The target was a GNAT family N-acetyltransferase from Vibrionales, or possibly one domain of it. Its binding site lay mostly along β-strands and neighboring loops, where charged and polar side chains mixed with hydrophobic ones.

Target sequence: MLKIKIDLHKEEISWVTEIRQLNSDILHRHILPKLQHHSYLIDFEFNERESIGTIVSGNGNTLGHFTLL

The binder was a 123-residue nanobody that started as: EVQLVESGGGVVQPGGSLRLSCAASGFAVSSAFMYWYRQAAGIERELIASIEISGRTKYVDSVKGRFTISRDNSENTMYLQMNSLRAEDTGLYYCTADVRIGGATDERFRHYWGQGTLVTVSS

Every structure here was computed, and every verdict reflects a prediction, not a measured affinity. Residues are numbered sequentially along each chain, not by an antibody scheme. Each variant was built on and compared with the reference, the best design up to that point.

The first change was Y35→R in the binder's CDR1, where tyrosine had hydrogen-bonded to target K5. In its presence, predicted binding appeared unaffected, and the start remained the reference. Arginine formed a salt bridge with target D7 but brought positive charge close to K5, effects that may have canceled. Elsewhere, packing increased while binder K64 lost its salt bridge to target E50.

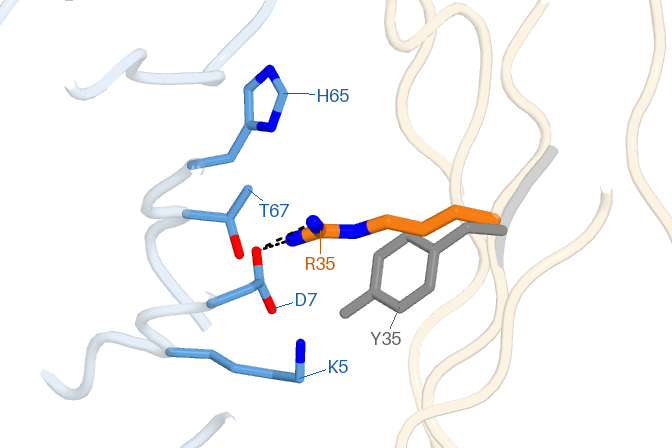
Y35→R, with the old side chain in gray, the new in orange, and target K5, D7, H65 and T67 in blue. These views use one predicted model apiece and draw its polar contacts as dashes; the text follows the consensus of the predictions, so the two can differ.

In CDR3, F109→M replaced a ring that rested against target K5, S14 and V16 while its backbone paired with S14. Carrying it, the nanobody was predicted to be a weaker binder than the reference. No reliable pose emerged, but a flexible methionine may have covered this strand surface less well than a flat ring.

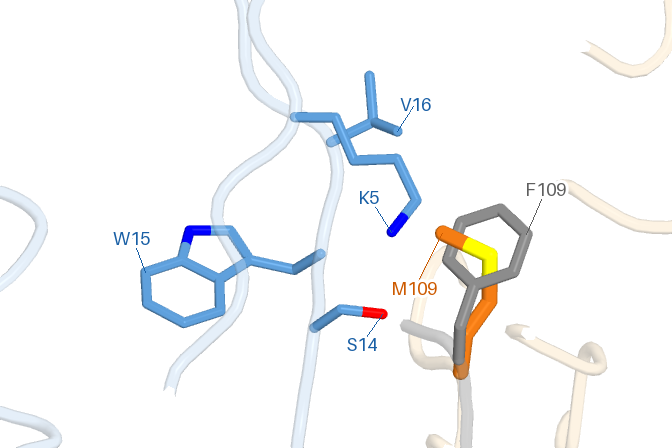
F109→M beside target K5, S14, W15 and V16.

D98→S altered a CDR3 aspartate that formed a salt bridge with target K5 and a hydrogen bond with S14, but sat near the like-charged D7. This variant was expected to bind on par with the reference and was not kept. Serine hydrogen-bonded to K5, D7 and S14, so relief from repulsion perhaps offset the missing salt bridge.

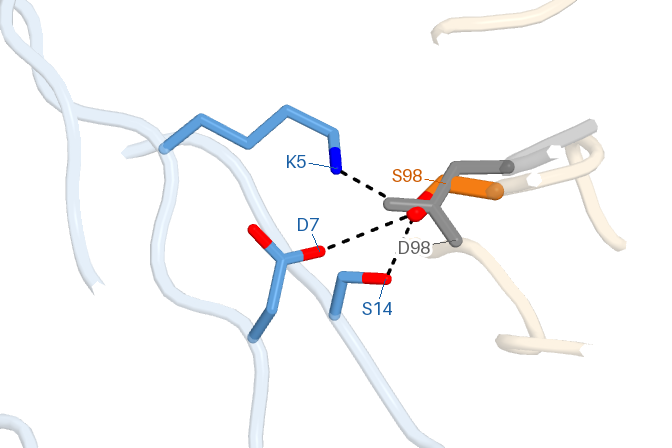
D98→S among target K5, D7 and S14.

R56→F was then combined with F109→M. The CDR2 arginine had hydrogen-bonded to the backbone of target L68, and the phenylalanine had covered target K5, S14 and V16. The predicted consequence for complex formation was a large loss, with no dependable pose. Since F109→M alone had cost less, R56→F probably added damage, perhaps because phenylalanine's side chain cannot donate that hydrogen bond.

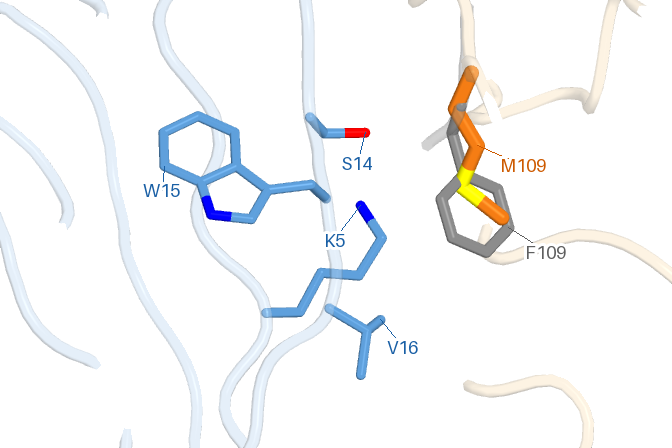
F109→M from this pair, overlaid on the reference pose near target K5, S14 and V16.

D98→K reversed the charge that faced target K5, D7 and S14. As I read the prediction, it was a large loss for binding. The new contacts could not be established, though a long, positive side chain would plausibly crowd this spot and repel K5.

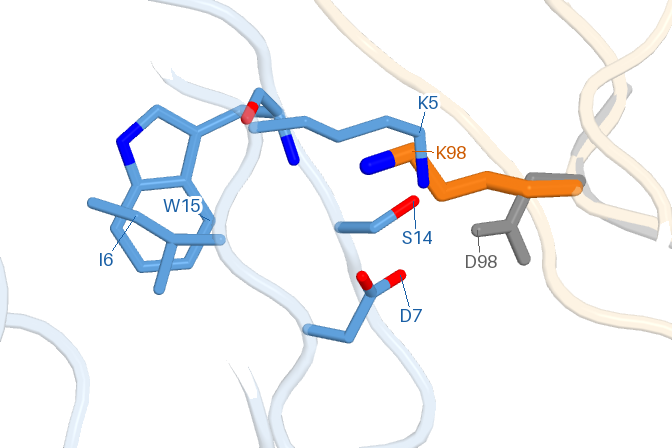
D98→K overlaid on the reference pose near target K5, D7 and S14.

Next came K58→Y with F109→T. In CDR2, K58 had touched target I52 and hydrogen-bonded to the backbones of S51 and L68, while F109 lay across target K5, S14 and V16. With both changes, computed binding came out far weaker than for the reference. The geometry was uncertain, and although losing the F109 ring was a plausible cause, the tyrosine could have contributed.

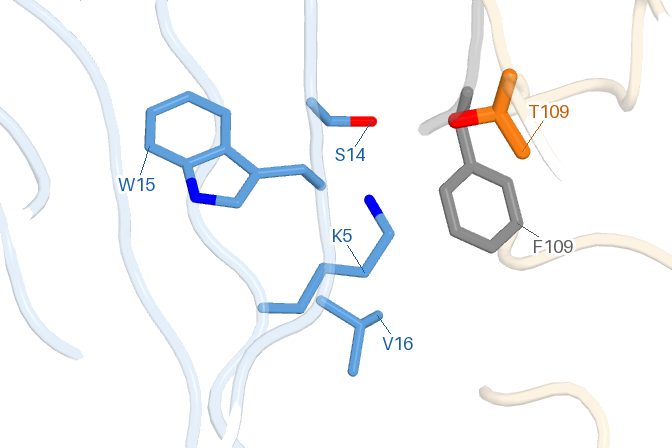
F109→T overlaid on the reference pose near target K5, S14 and V16.

F33→M exchanged a CDR1 ring that leaned on target K5 and L69. In its presence, modelled binding appeared greatly diminished. The complex could not be placed reliably, but methionine is also hydrophobic, which suggested that the ring's shape and rigidity mattered.

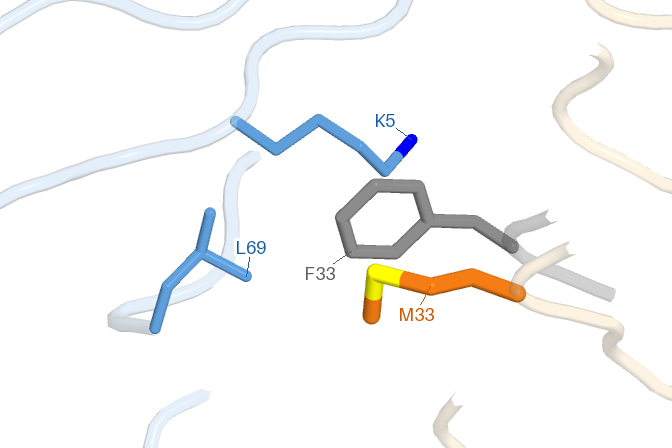
F33→M beside target K5 and L69.

R56→T and D98→T changed the binder's link to the backbone of target L68 and its partner for target K5 and S14. Carrying both, the nanobody was probably a far weaker binder than the reference, according to the prediction. No trustworthy pose showed why. Threonine may have been too short at 56, or its branch awkward at 98, where serine had been tolerated.

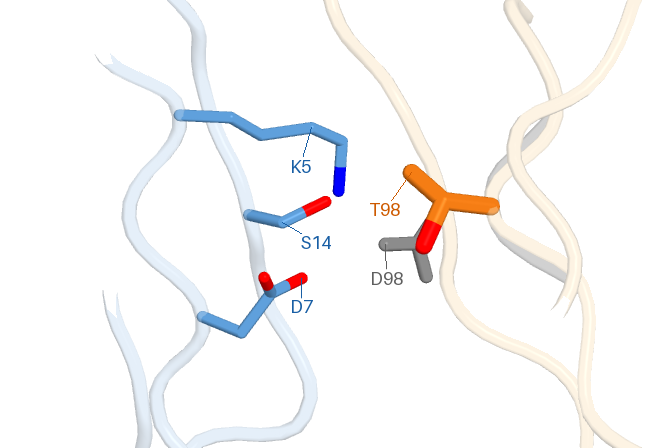
D98→T overlaid on the reference pose near target K5, D7 and S14.

Y35→F came with E107→K. The tyrosine had hydrogen-bonded to target K5, while E107 in CDR3 lay against target V16 and paired with its backbone. This variant was expected to bind more weakly than the reference, and its contacts were unresolved. The missing hydroxyl, the reversed charge or both could have been responsible.

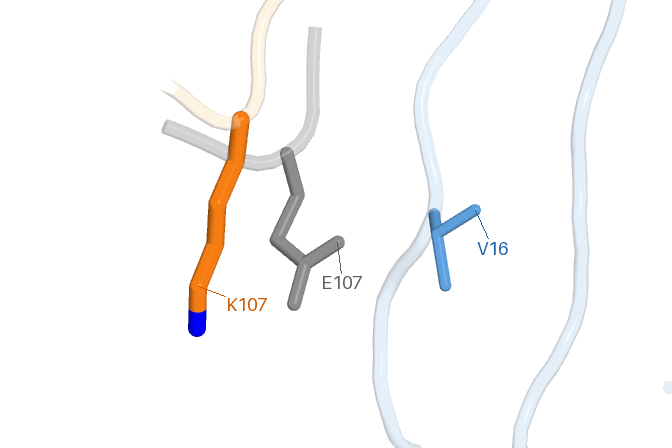
E107→K overlaid on the reference pose beside target V16.

R56→Y and H111→Y put tyrosines in place of the arginine that reached the backbone of target L68 and a CDR3 histidine that rested on target E12. For complex formation, the computed result was a loss. The model offered no firm pose, and neither change was tested alone, so blame could not be assigned.

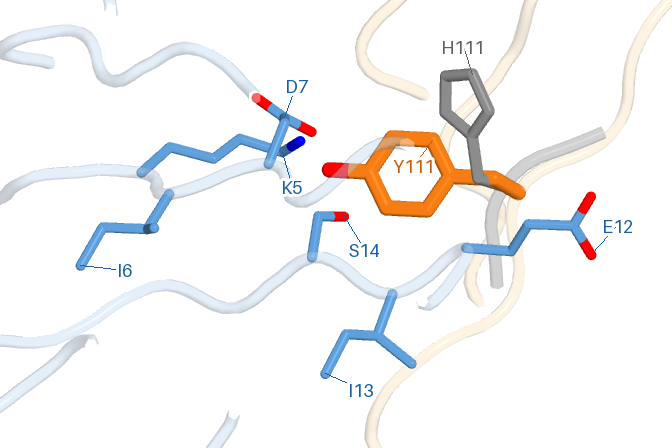
H111→Y overlaid on the reference pose near target D7, E12, I13 and S14.

E107→V changed only the glutamate lying alongside target V16. To my eye, the prediction amounted to a loss for binding. Valine can make the same backbone hydrogen bond in principle, so the glutamate side chain seemed to matter, though no reliable structure showed how.

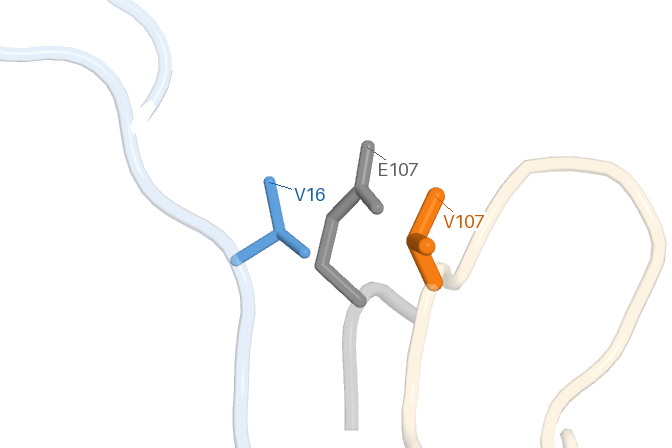
E107→V overlaid on the reference pose beside target V16.

Y35→V shortened the residue that hydrogen-bonded to target K5. With it, predicted binding came out weaker than for the reference. The pose was uncertain, but valine lacks the reach and polar tip that tyrosine and the tolerated arginine share, which may explain the drop.

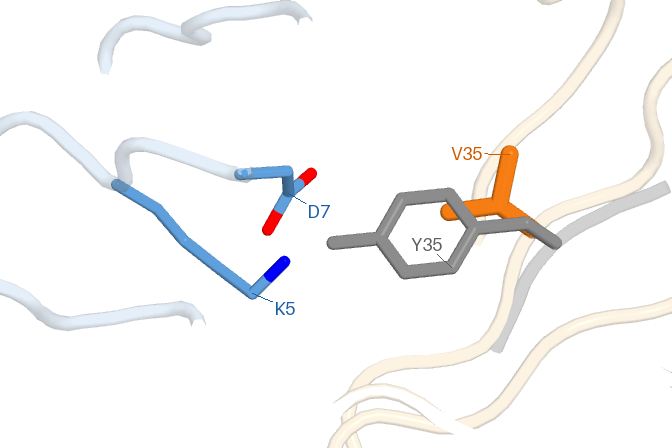
Y35→V near target K5 and D7.

D106→E lengthened a CDR3 residue that had no consistent contact with the target. In its presence, predicted binding appeared enhanced, and this variant became the reference. Glutamate found no stable partner either. Binder K58 gained a hydrogen bond to target T67, but the contacts did not clearly explain the improvement.

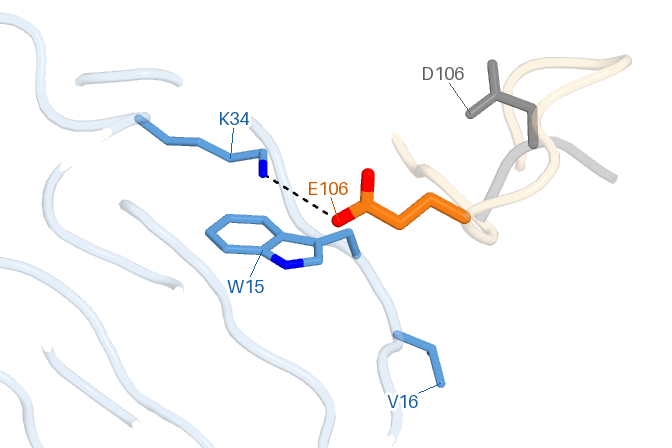
D106→E near target W15, V16 and K34, with the earlier binder overlaid on the new pose.

On that background, F109→Q put an amide in place of the ring, which now lay against target K5 and S14. Carrying it, the nanobody was predicted to be a much weaker binder than the reference. No convincing pose emerged, but the steeper fall than with methionine suggested a need for nonpolar bulk.

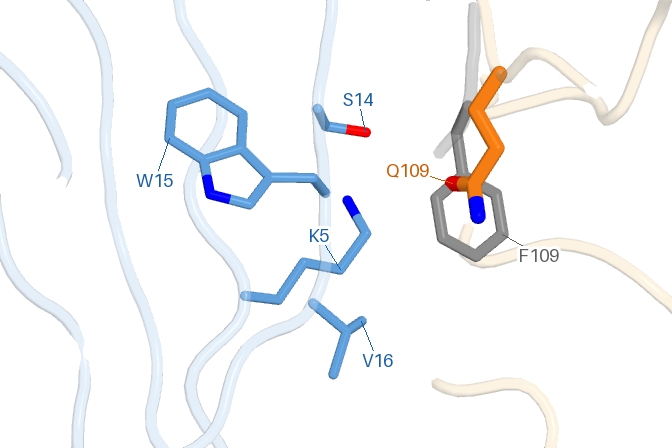
F109→Q overlaid on the reference pose near target K5, S14 and V16.

Y35→V was tried on the new reference too, where tyrosine touched target H65 as well as bonding to K5. The variant was expected to show weaker binding. Valine made no lasting target contact, consistent with its being too short. Elsewhere, binder E44 and H111 gained packing, while K58 lost its bond to target T67 and F109 its contact with target K5.

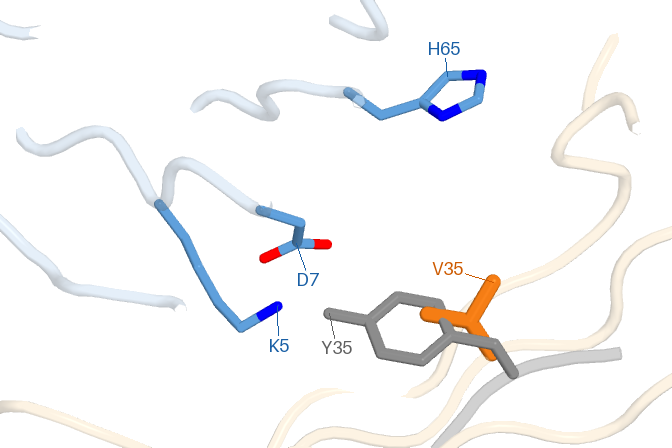
Y35→V near target K5, D7 and H65.

D98→L made a hydrophobic residue of the aspartate that engaged target K5 and S14. The modelled consequence for the complex was a large loss. Leucine's placement was unclear, but it probably left this polar cluster without the hydrogen bonds that aspartate or serine supplied.

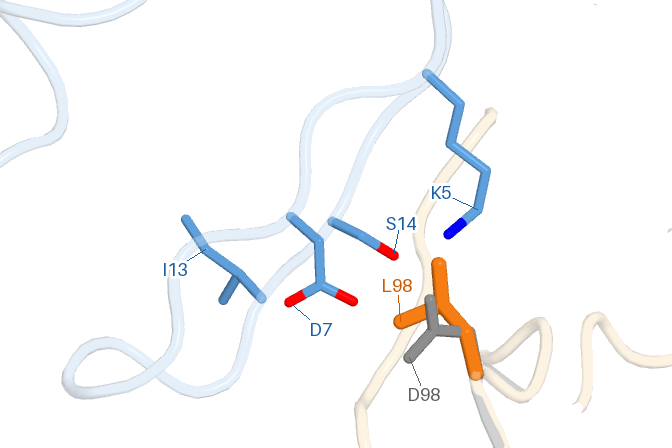
D98→L overlaid on the reference pose near target K5, D7, I13 and S14.

H111→T shrank a residue that lay against target E12 and paired with its backbone. As I saw it, this was a predicted gain for binding, and it joined D106→E in the reference. Threonine kept the same contacts, so they did not explain the gain. Its preference for β-strand geometry may have steadied the backbone pairing.

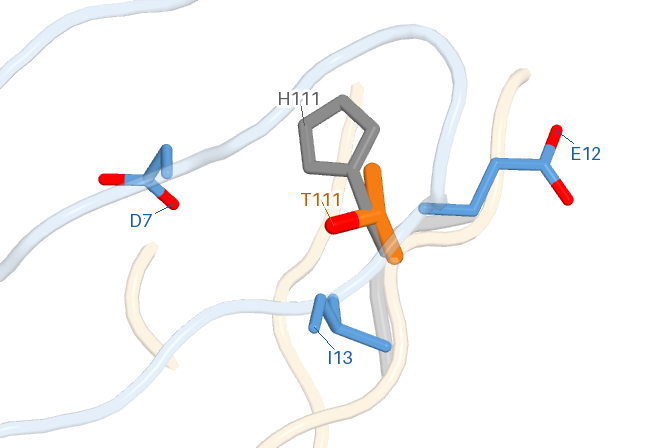
H111→T beside target D7, E12 and I13.

K58→I was paired with R108→L. The lysine had touched target I52 and hydrogen-bonded to T67 and the L68 backbone, while the CDR3 arginine only grazed target S14 and W15. With both changes, computed binding came out stronger, and both entered the reference. I58 gave up the hydrogen bonds but stayed against target I52, now joined by binder L47, while L108 remained peripheral. Contacts with target N47 and N61 were lost. A better hydrophobic cluster around I52 was a plausible reason for the gain, though neither change was isolated.

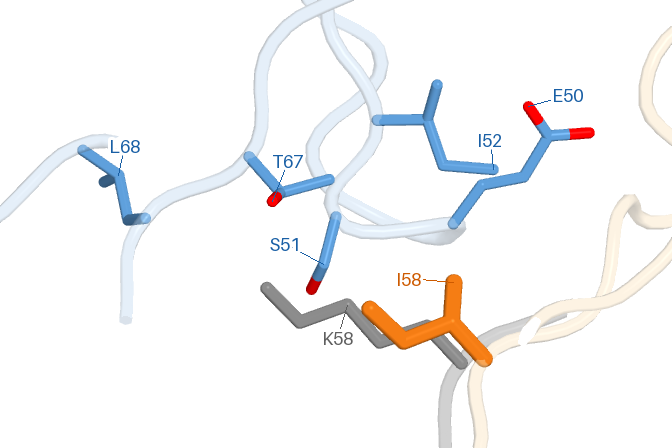
K58→I near target S51, I52, T67 and L68.

I58→M and E106→I then altered the residue resting on target I52 and one that just brushed target W15 and K34. In their presence, predicted binding appeared sharply diminished. M58 spread across target S51, I52 and T67, and I106 settled against W15, but binder Y35 lost its packing on target H65 and Y37 its hydrogen bond to it. The added contacts may have come at the expense of the overall fit, through either change or both.

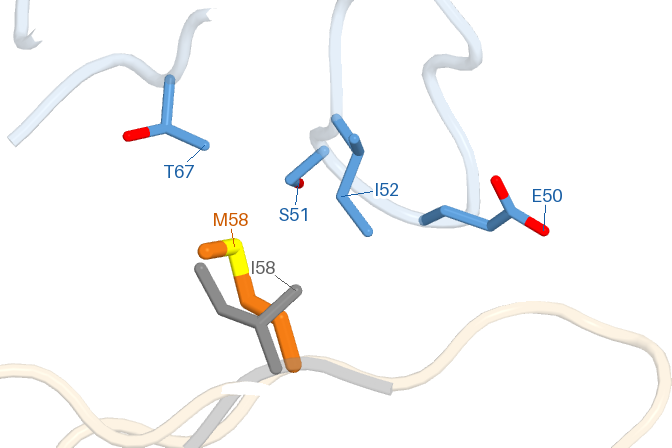
I58→M near target E50, S51, I52 and T67.

The best design overall carried K58→I, D106→E, R108→L and H111→T. It had a confidently modelled interface and was predicted to bind far better than the start.

Its sequence: EVQLVESGGGVVQPGGSLRLSCAASGFAVSSAFMYWYRQAAGIERELIASIEISGRTIYVDSVKGRFTISRDNSENTMYLQMNSLRAEDTGLYYCTADVRIGGATEELFRTYWGQGTLVTVSS

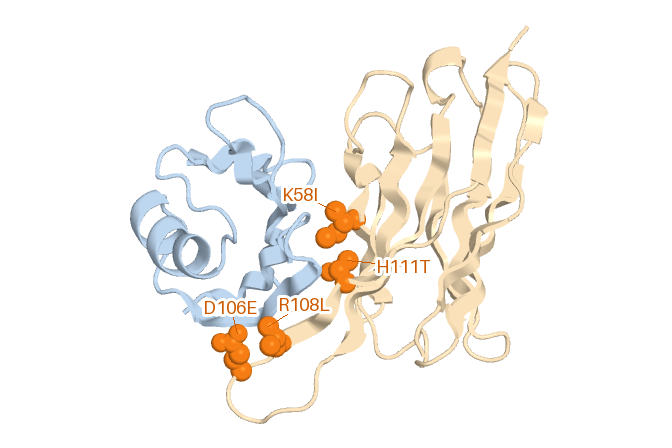
The final complex, with the target in pale blue, the binder in pale orange, and side chains that differ from the start as orange spheres.

Against this target, the predictions favored a binder that surrounded target K5 with both packing and polar partners. That meant phenylalanines at binder positions 33 and 109, a long hydrogen-bonding side chain such as tyrosine or arginine at 35, and a small polar one, aspartate or serine, at 98. They also favored a CDR3 that ran along the target's strand, with binder E107, F109 and T111 pairing backbone to backbone with target V16, S14 and E12. Glutamate was preferred to aspartate at 106, for unclear reasons.

In CDR2, the predictions supported keeping R56 within reach of the target's L68 backbone and placing I58 against target I52, at least alongside binder L108. Framework residues Y37, E44, L47, V60, D61 and K64 extended the interface but were never varied. The changes to avoid were removing the ring at 33 or 109, putting valine at 35 or 107, and placing lysine or leucine at 98. Extra hydrophobic contact was no guarantee either, as the pairing of M58 with I106 showed.